Side-chain swaps in a nanobody against a response regulator receiver

The target is a response regulator receiver from Desulfurispirillum indicum.

Target sequence: MEVEEILKNKSVLIVEDEPLTRQMLARILSFRVGEVIVAANGKEGLELFHSRNPDIILSDLEMPVMNGADMIRAIRQVSPDKPIVVITAFDDDEHLACEADCVLVKPIFKKELLGVLAAVAQKL

Starting nanobody, numbered sequentially rather than by an antibody scheme: DVQLVESGGGLVQPGGSLRLSCAASESISRMYMLAWYRQGPGEQRELVAVILRGGGTYYADSVKGRFTISRDNAKNMVYLLMSNLRPEDTAVYYCNRHINGPWGQGTQVTVSS

Backbone model:
């Protein structure tokens, strides 16, 4: 099954505080998924998770206001199986302890990102 | 630092099969993602297959139905079983946790008619 066929009807919530990175991620996904929803911090991300019920969450960890780890923990309280992919600058054990389904280390490459999103989407 | 060492490449005729192996210096059971990449002559490195800790897999369109990625946590090994090989599969194959490196030496696969 092609990445496009797996993802074409899925909504993805992107949670990323850096505007250029957020825009780049949204651009990568915009013709590959059914809907892109964007948030600039963990608080906004959590609000959109509750109001929009996205199929997949793609989140940075290092964010002001509410960091990604705190947001993920809150989401897991109500949705233990929600597909969550984390982006981080760090590949150490501290960041690997988050409750994500997958962790990607920056910089982000298009084919790797789409491959991971397709892999987590298949558990839906 | 985790070292990932690729092996199992070789010369094979079209239609043949190979199994590539990737040996990790540390436990792979905690690694969220393991993947195979390849770089053909004069080409950019491309993602071939992904296996997630929970078992989800992804394959590039060019290899779907022909390649199978698997992991053996007890042996700290990742495998790529390649079947029905084609000349365009000729490349150096790499195993890694993420695309941005560091990269090992890889293992050469050559499919020649």
């Amino acid at each position: 099954m092609e990445v496009e066929e797996i993802l074409k009807n899925k909504s993805v919530l992107i949670v990323e505080d850096e505007p250029l990175t957020r825009q780049m991620l949204a651009r990568i996904l915009s013709f590959r998924v059914g809907e892109v929803i964007v948030a600039a911090n963990g608080k906004e991300g959590l609000e959109l998770f509750h109001s929009r019920n996205p199929d997949i969450i793609l989140s940075d960890l290092e964010m002001p206001v509410m960091n990604g780890a705190d947001m993920i923990r809150a989401i897991r309280q109500v949705s233990p199986d929600k597909p969550i992919v984390v982006i981080t600058a760090f590949d150490d054990d501290e960041h690997l302890a988050c409750e994500a389904d997958c962790v990607l280390v920056k910089p982000i490459f298009k084919k790797e990102l789409l491959g991971v999103l397709a892999a987590v989407a298949q558990k839906l | 630092d985790v070292q990932l060492v690729e092996s199992g490449g070789g010369l094979v005729q079209p239609g043949g099969s190979l199994r590539l192996s990737c040996a990790a210096s540390e436990s792979i059971s905690r690694m969220y993602m393991l993947a195979w990449y390849r770089q053909g002559p004069g080409e950019q490195r491309e993602l071939v297959a992904v296996i997630l800790r929970g078992g989800g897999t992804y394959y590039a369109d060019s290899v779907k139905g022909r390649f199978t990625i698997s992991r053996d946590n007890a042996k700290n090994m990742v495998y790529l079983l390649m079947s029905n090989l084609r000349p365009e599969d000729t490349a150096v194959y790499y195993c890694n946790r993420h695309i941005n490196g560091p990269w090992g030496q890889g293992t050469q696969v050559t499919v020649s008619s």

All structures here are predicted, and every verdict on binding is computed from them rather than measured.

The first variant is Y58L, in the binder's CDR2, where the tyrosine rests against target helix residues V3 and G115. Predicted binding with Y58L worsens. The leucine variant cannot be placed reliably, so its contacts are unknown, but it may miss the broad face of the ring. The starting design remains the parent, the best design so far and the one that receives the next swap.

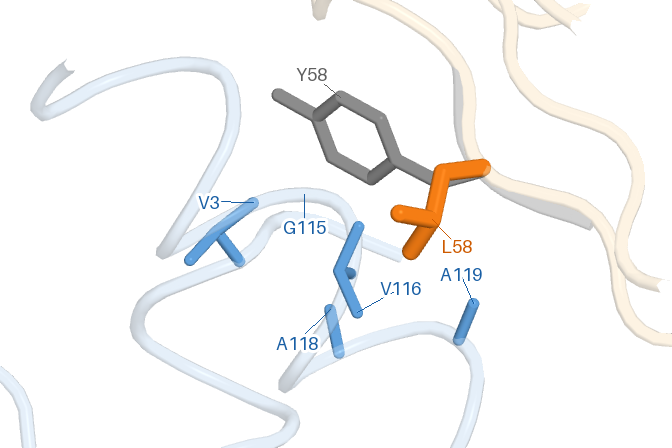
Y58L is laid onto the parent's pose, with the old side chain gray, the new one orange and target residues V3, G115, V116, A118 and A119 blue. Each close-up shows one of several predicted models, with close polar atoms joined by dashes; the text goes by what most predictions agree on, which may be fewer bonds.

Y58R replaces the same ring, over target V3 and G115, with a long, positively charged side chain. Computed affinity is compromised. The model reaches no dependable arrangement, and a flexible arginine is probably a poor cover for this nonpolar patch.

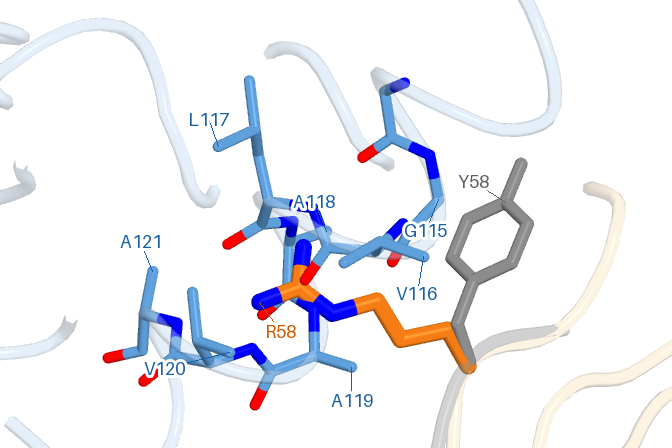
Y58R is laid onto the parent's pose beside target residues L114 through A121.

Y32L changes a CDR1 tyrosine that hydrogen-bonds to the backbone of target L96 and C98 and leans on L96, C102 and V103. Once Y32L is in the sequence, affinity is expected to be higher. The leucine gives up those hydrogen bonds and sits against target D101, C102 and V103, while binder T57 gains a backbone hydrogen bond to target Q122. Perhaps the smaller side chain lets the nanobody seat itself better. This variant becomes the parent.

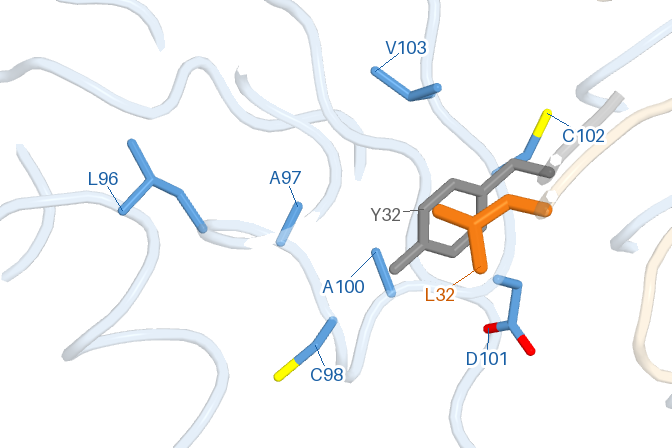
Y32L is shown with target L96, C98, D101, C102 and V103.

N100L alters CDR3, where the asparagine hydrogen-bonds to the backbone of target V105. The predicted affinity trails the parent's by a wide margin, and no trustworthy complex emerges. Leucine is similar in size but has no polar group, so losing that bond is a plausible cause.

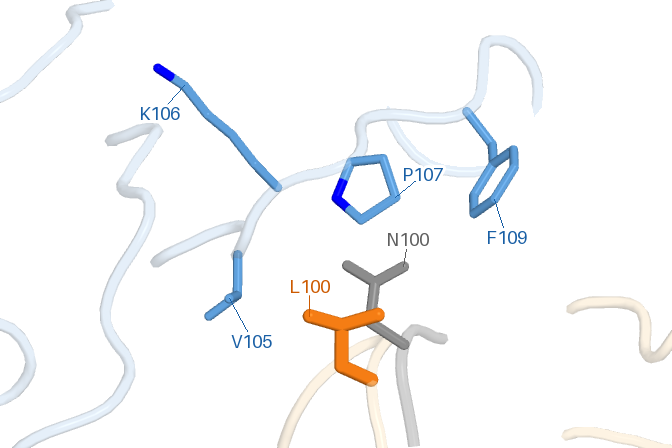
N100L is shown with target V105, K106, P107 and F109.

Y58M returns to the CDR2 tyrosine, which in this parent touches target A118 as well as V3 and G115. The binder bearing Y58M is predicted to engage the target far less tightly. Its position on the target is uncertain, but together with the leucine result this suggests that hydrophobicity alone cannot stand in for tyrosine.

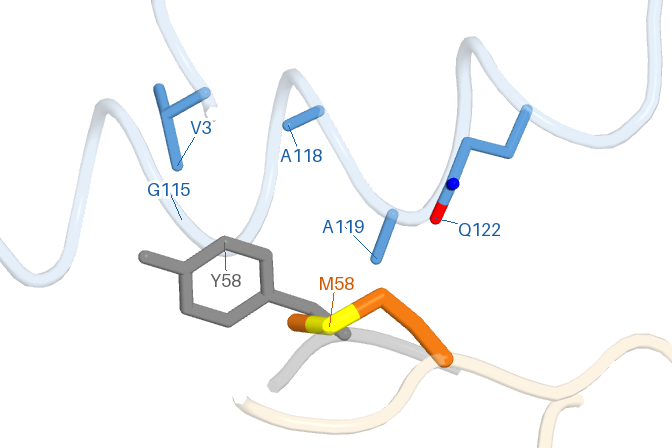
Y58M is shown with target V3, G115, A118, A119 and Q122.

Y58R is now tried with Y32L present, again replacing the ring over target V3, G115 and A118. With this swap, the modelled binder holds the target much more loosely, and its placement is unresolved. Glycine and alanine leave a shallow surface on a helix, which may suit a flat ring better than any of these substitutes.

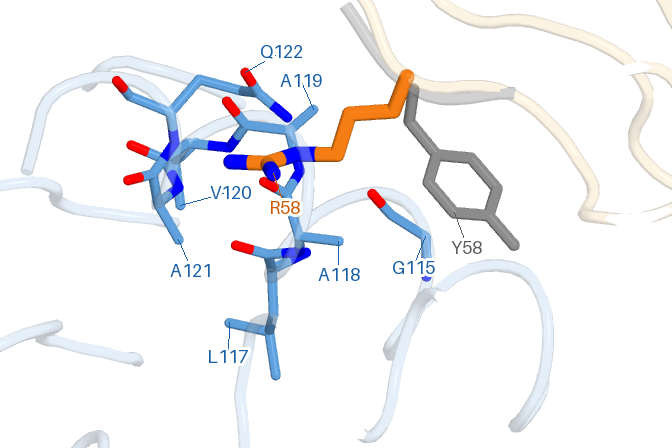
Y58R is laid onto the parent's pose near target G115, A118, A119 and Q122.

I99R changes a CDR3 isoleucine that lies against target F109 and E112 and hydrogen-bonds to E112 through its backbone. Predicted binding holds about level. The arginine still touches F109 and forms a salt bridge with E112, but the backbone bond disappears, as does the bond from binder N100 to target V105. Gains and losses seem to cancel, and the parent keeps I99.

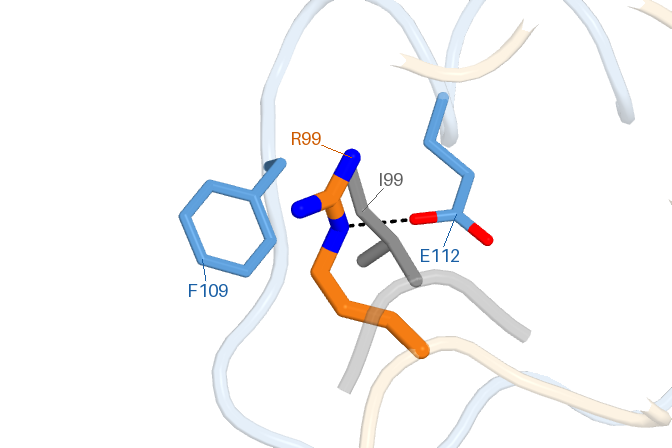
I99R is shown with target F109 and E112.

L32D puts a carboxylate where the binder's leucine meets target D101, C102 and V103. Computed affinity is badly compromised, and the prediction offers no reliable contacts to inspect. Aspartate would remove a hydrophobic contact and bring negative charge near target D101, and either could be costly.

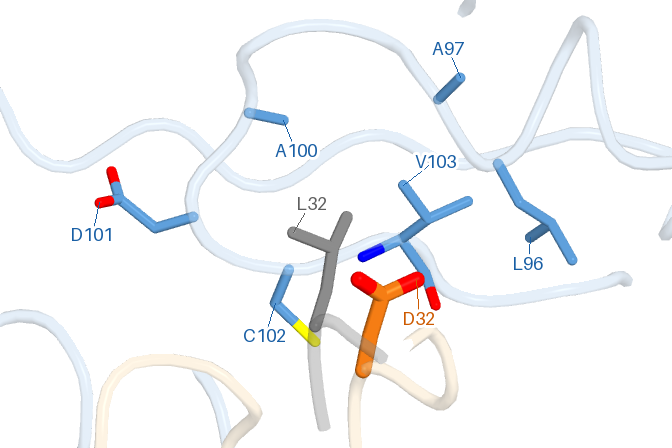
L32D is shown with target L96, A100, D101, C102 and V103.

T57A trims a CDR2 threonine whose backbone hydrogen-bonds to target Q122. With alanine in the sequence, affinity is expected to be far lower. The variant finds no well-defined seat on the target. The parent's contacts do not explain this, since alanine could make the same backbone bond; the threonine side chain may help support the local conformation.

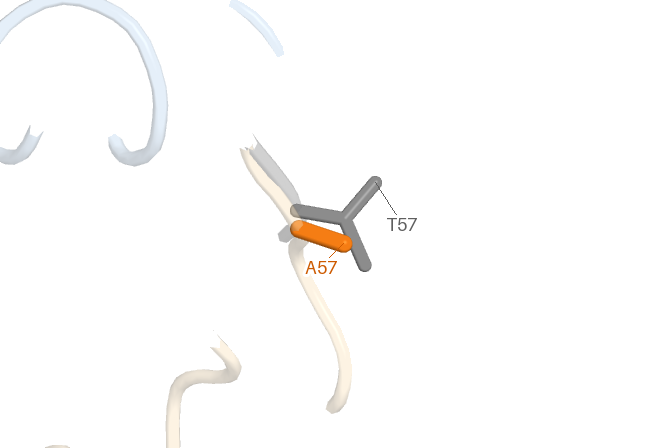
T57A is shown with no target residue close enough to be drawn.

N100R swaps the asparagine bonded to the backbone of target V105 for arginine. The affinity computed for N100R falls short of the parent's. Arginine lies along target K106 and P107, but the hydrogen bond is gone. It has donors of its own, so the likely problem is that its length carries them past the right spot.

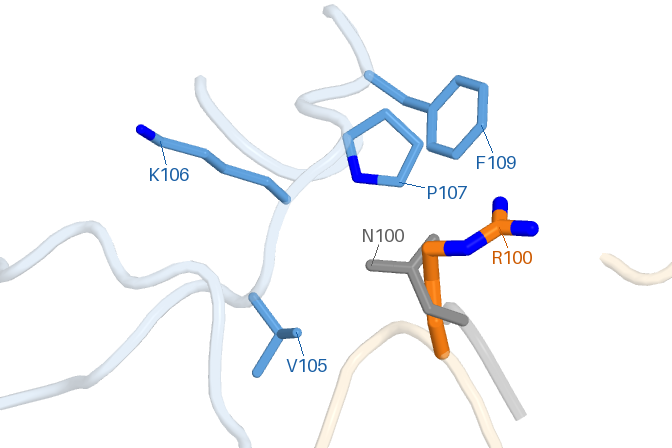
N100R is shown with target V105, K106, P107 and F109.

G56Q adds a side chain to a CDR2 glycine that only grazes target A119 and Q122. The binder bearing G56Q is predicted to engage the target far more tightly than the parent does. The glutamine settles against target Q122 and K123, apparently filling unused space beside the end of the helix, where a neutral amide suits the polar surroundings. The parent now carries Y32L/G56Q.

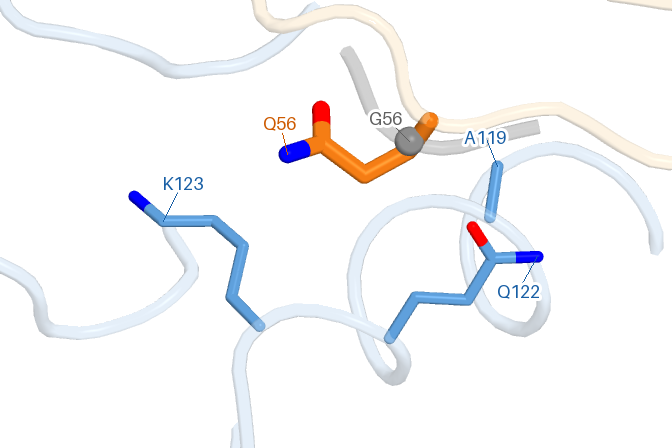
G56Q is shown with target A119, Q122 and K123.

L32G removes the side chain that contacts target D101, C102 and V103. With glycine there, the binder is modelled to bind much more loosely. It only brushes D101 and C102, and neighbouring binder M33 loses its contact with target E112. The leucine probably both fills space and steadies this part of CDR1.

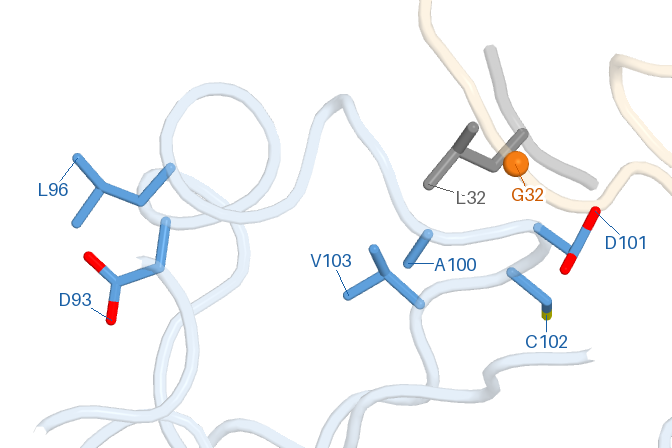
L32G is shown with target D93, L96, D101, C102 and V103.

T57D places aspartate at the position whose backbone bonds to target Q122. Predicted binding stays about the same. Aspartate keeps that bond and adds a side-chain hydrogen bond to Q122, with no evident net benefit. Set beside the alanine result, this hints that a small polar side chain matters here. The parent retains T57.

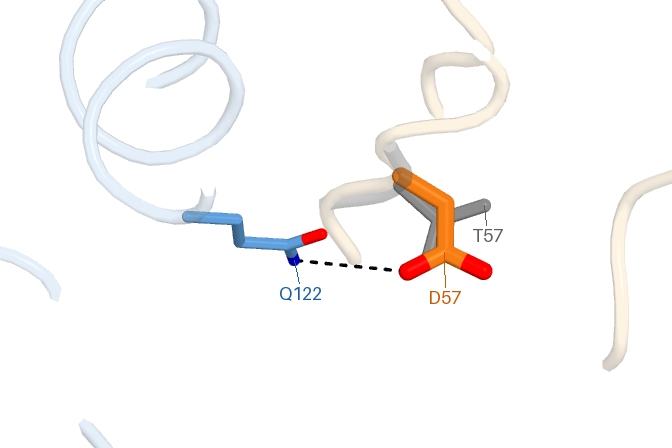
T57D is shown with target Q122.

N100Y puts an aromatic ring in place of the asparagine that reaches the backbone of target V105. Computed affinity is severely compromised, and the binding geometry is left in doubt. As with leucine and arginine, the likeliest reading is that the replacement cannot reproduce the short amide's hydrogen bond, and bulk may add to the trouble.

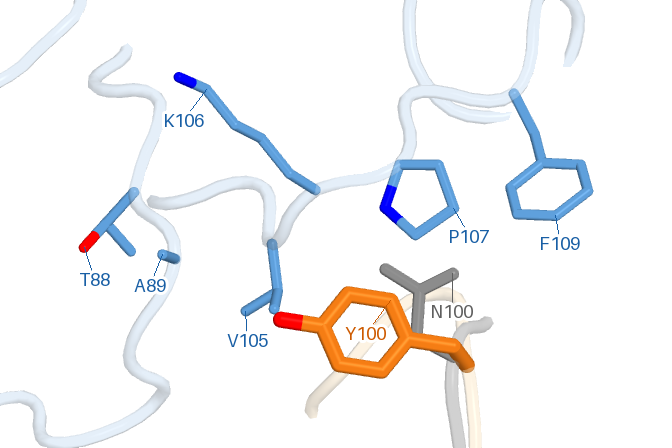
N100Y is laid onto the parent's pose near target T88, A89, V105, K106, P107 and F109.

G101A adds a methyl group to a CDR3 glycine that has no persistent contact with the target. Once G101A is in the sequence, affinity is expected to be higher. The alanine makes no lasting contact either, but binder R97 gains a salt bridge to target D91, binder N100 meets target P107, and binder Q56 reaches target A119. The effect looks indirect, perhaps because alanine restricts the loop to a favorable shape. The swap joins the parent.

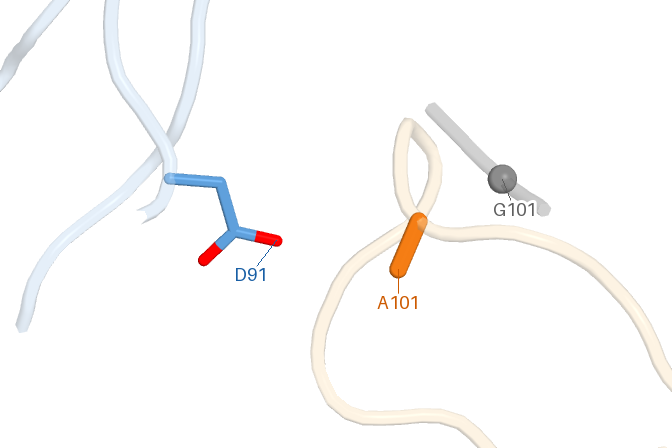
G101A is shown with target D91.

L32I substitutes an isomer for the leucine, which now rests on target C102 and V103. The predicted affinity falls far below the parent's. Isoleucine touches both residues and target D101 too, so the contacts do not account for the loss. Branching closer to the backbone may fit less well or distort CDR1, and the leucine stays.

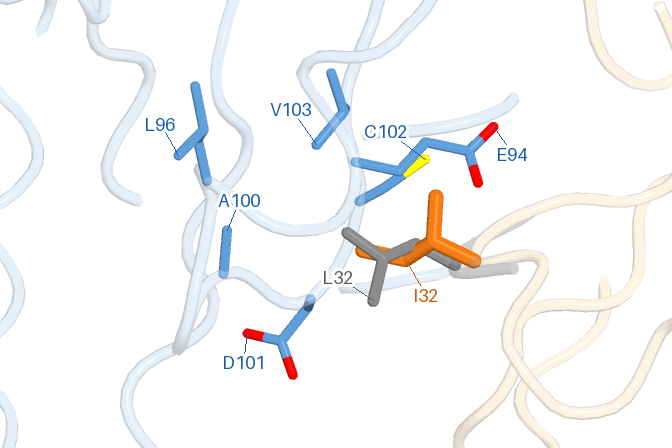
L32I is shown with target E94, L96, D101, C102 and V103.

The best design overall is Y32L/G56Q/G101A, which has a confidently modelled interface and is predicted to bind far better than the starting nanobody.

Its sequence: DVQLVESGGGLVQPGGSLRLSCAASESISRMLMLAWYRQGPGEQRELVAVILRGGQTYYADSVKGRFTISRDNAKNMVYLLMSNLRPEDTAVYYCNRHINAPWGQGTQVTVSS

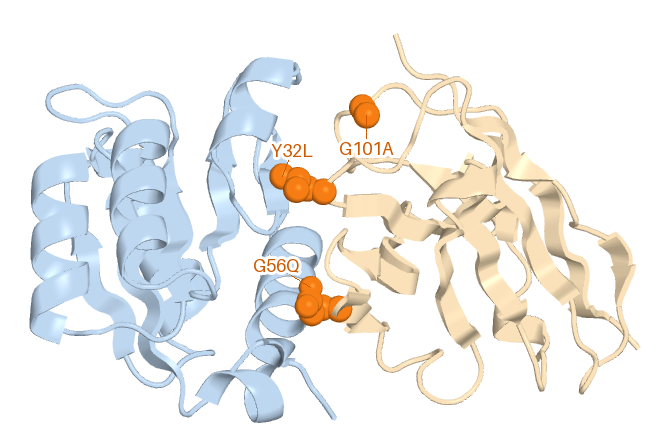
The whole final complex is shown with the target pale blue, the binder pale orange and the side chains of Y32L/G56Q/G101A as orange spheres.

Along the target's C-terminal helix, the predictions favor a CDR2 with tyrosine at 58, covering target G115, A118 and nearby V3, and glutamine at 56, reaching target A119, Q122 and K123. Binder position 57 does about equally well with threonine or aspartate. Against the target strand at C102 and V103, they favor leucine specifically at binder position 32. In CDR3 they favor asparagine at 100, bonding to the target backbone from V105 to P107, and alanine at 101, with which binder R97 pairs with target D91. Position 99 accepts isoleucine or arginine beside target F109 and E112. Binder M33 and L52 supply further hydrophobic contacts, and Y37, K64 and H98 supply hydrogen bonds, though no swap tests them.

The swaps to avoid, on these predictions, are leucine, methionine or arginine at 58; aspartate, glycine or isoleucine at 32; alanine at 57; and leucine, arginine or tyrosine at 100. The computed gains come from keeping binder Y58 and N100, refining the fit at 32 and giving side chains to the glycines at 56 and 101.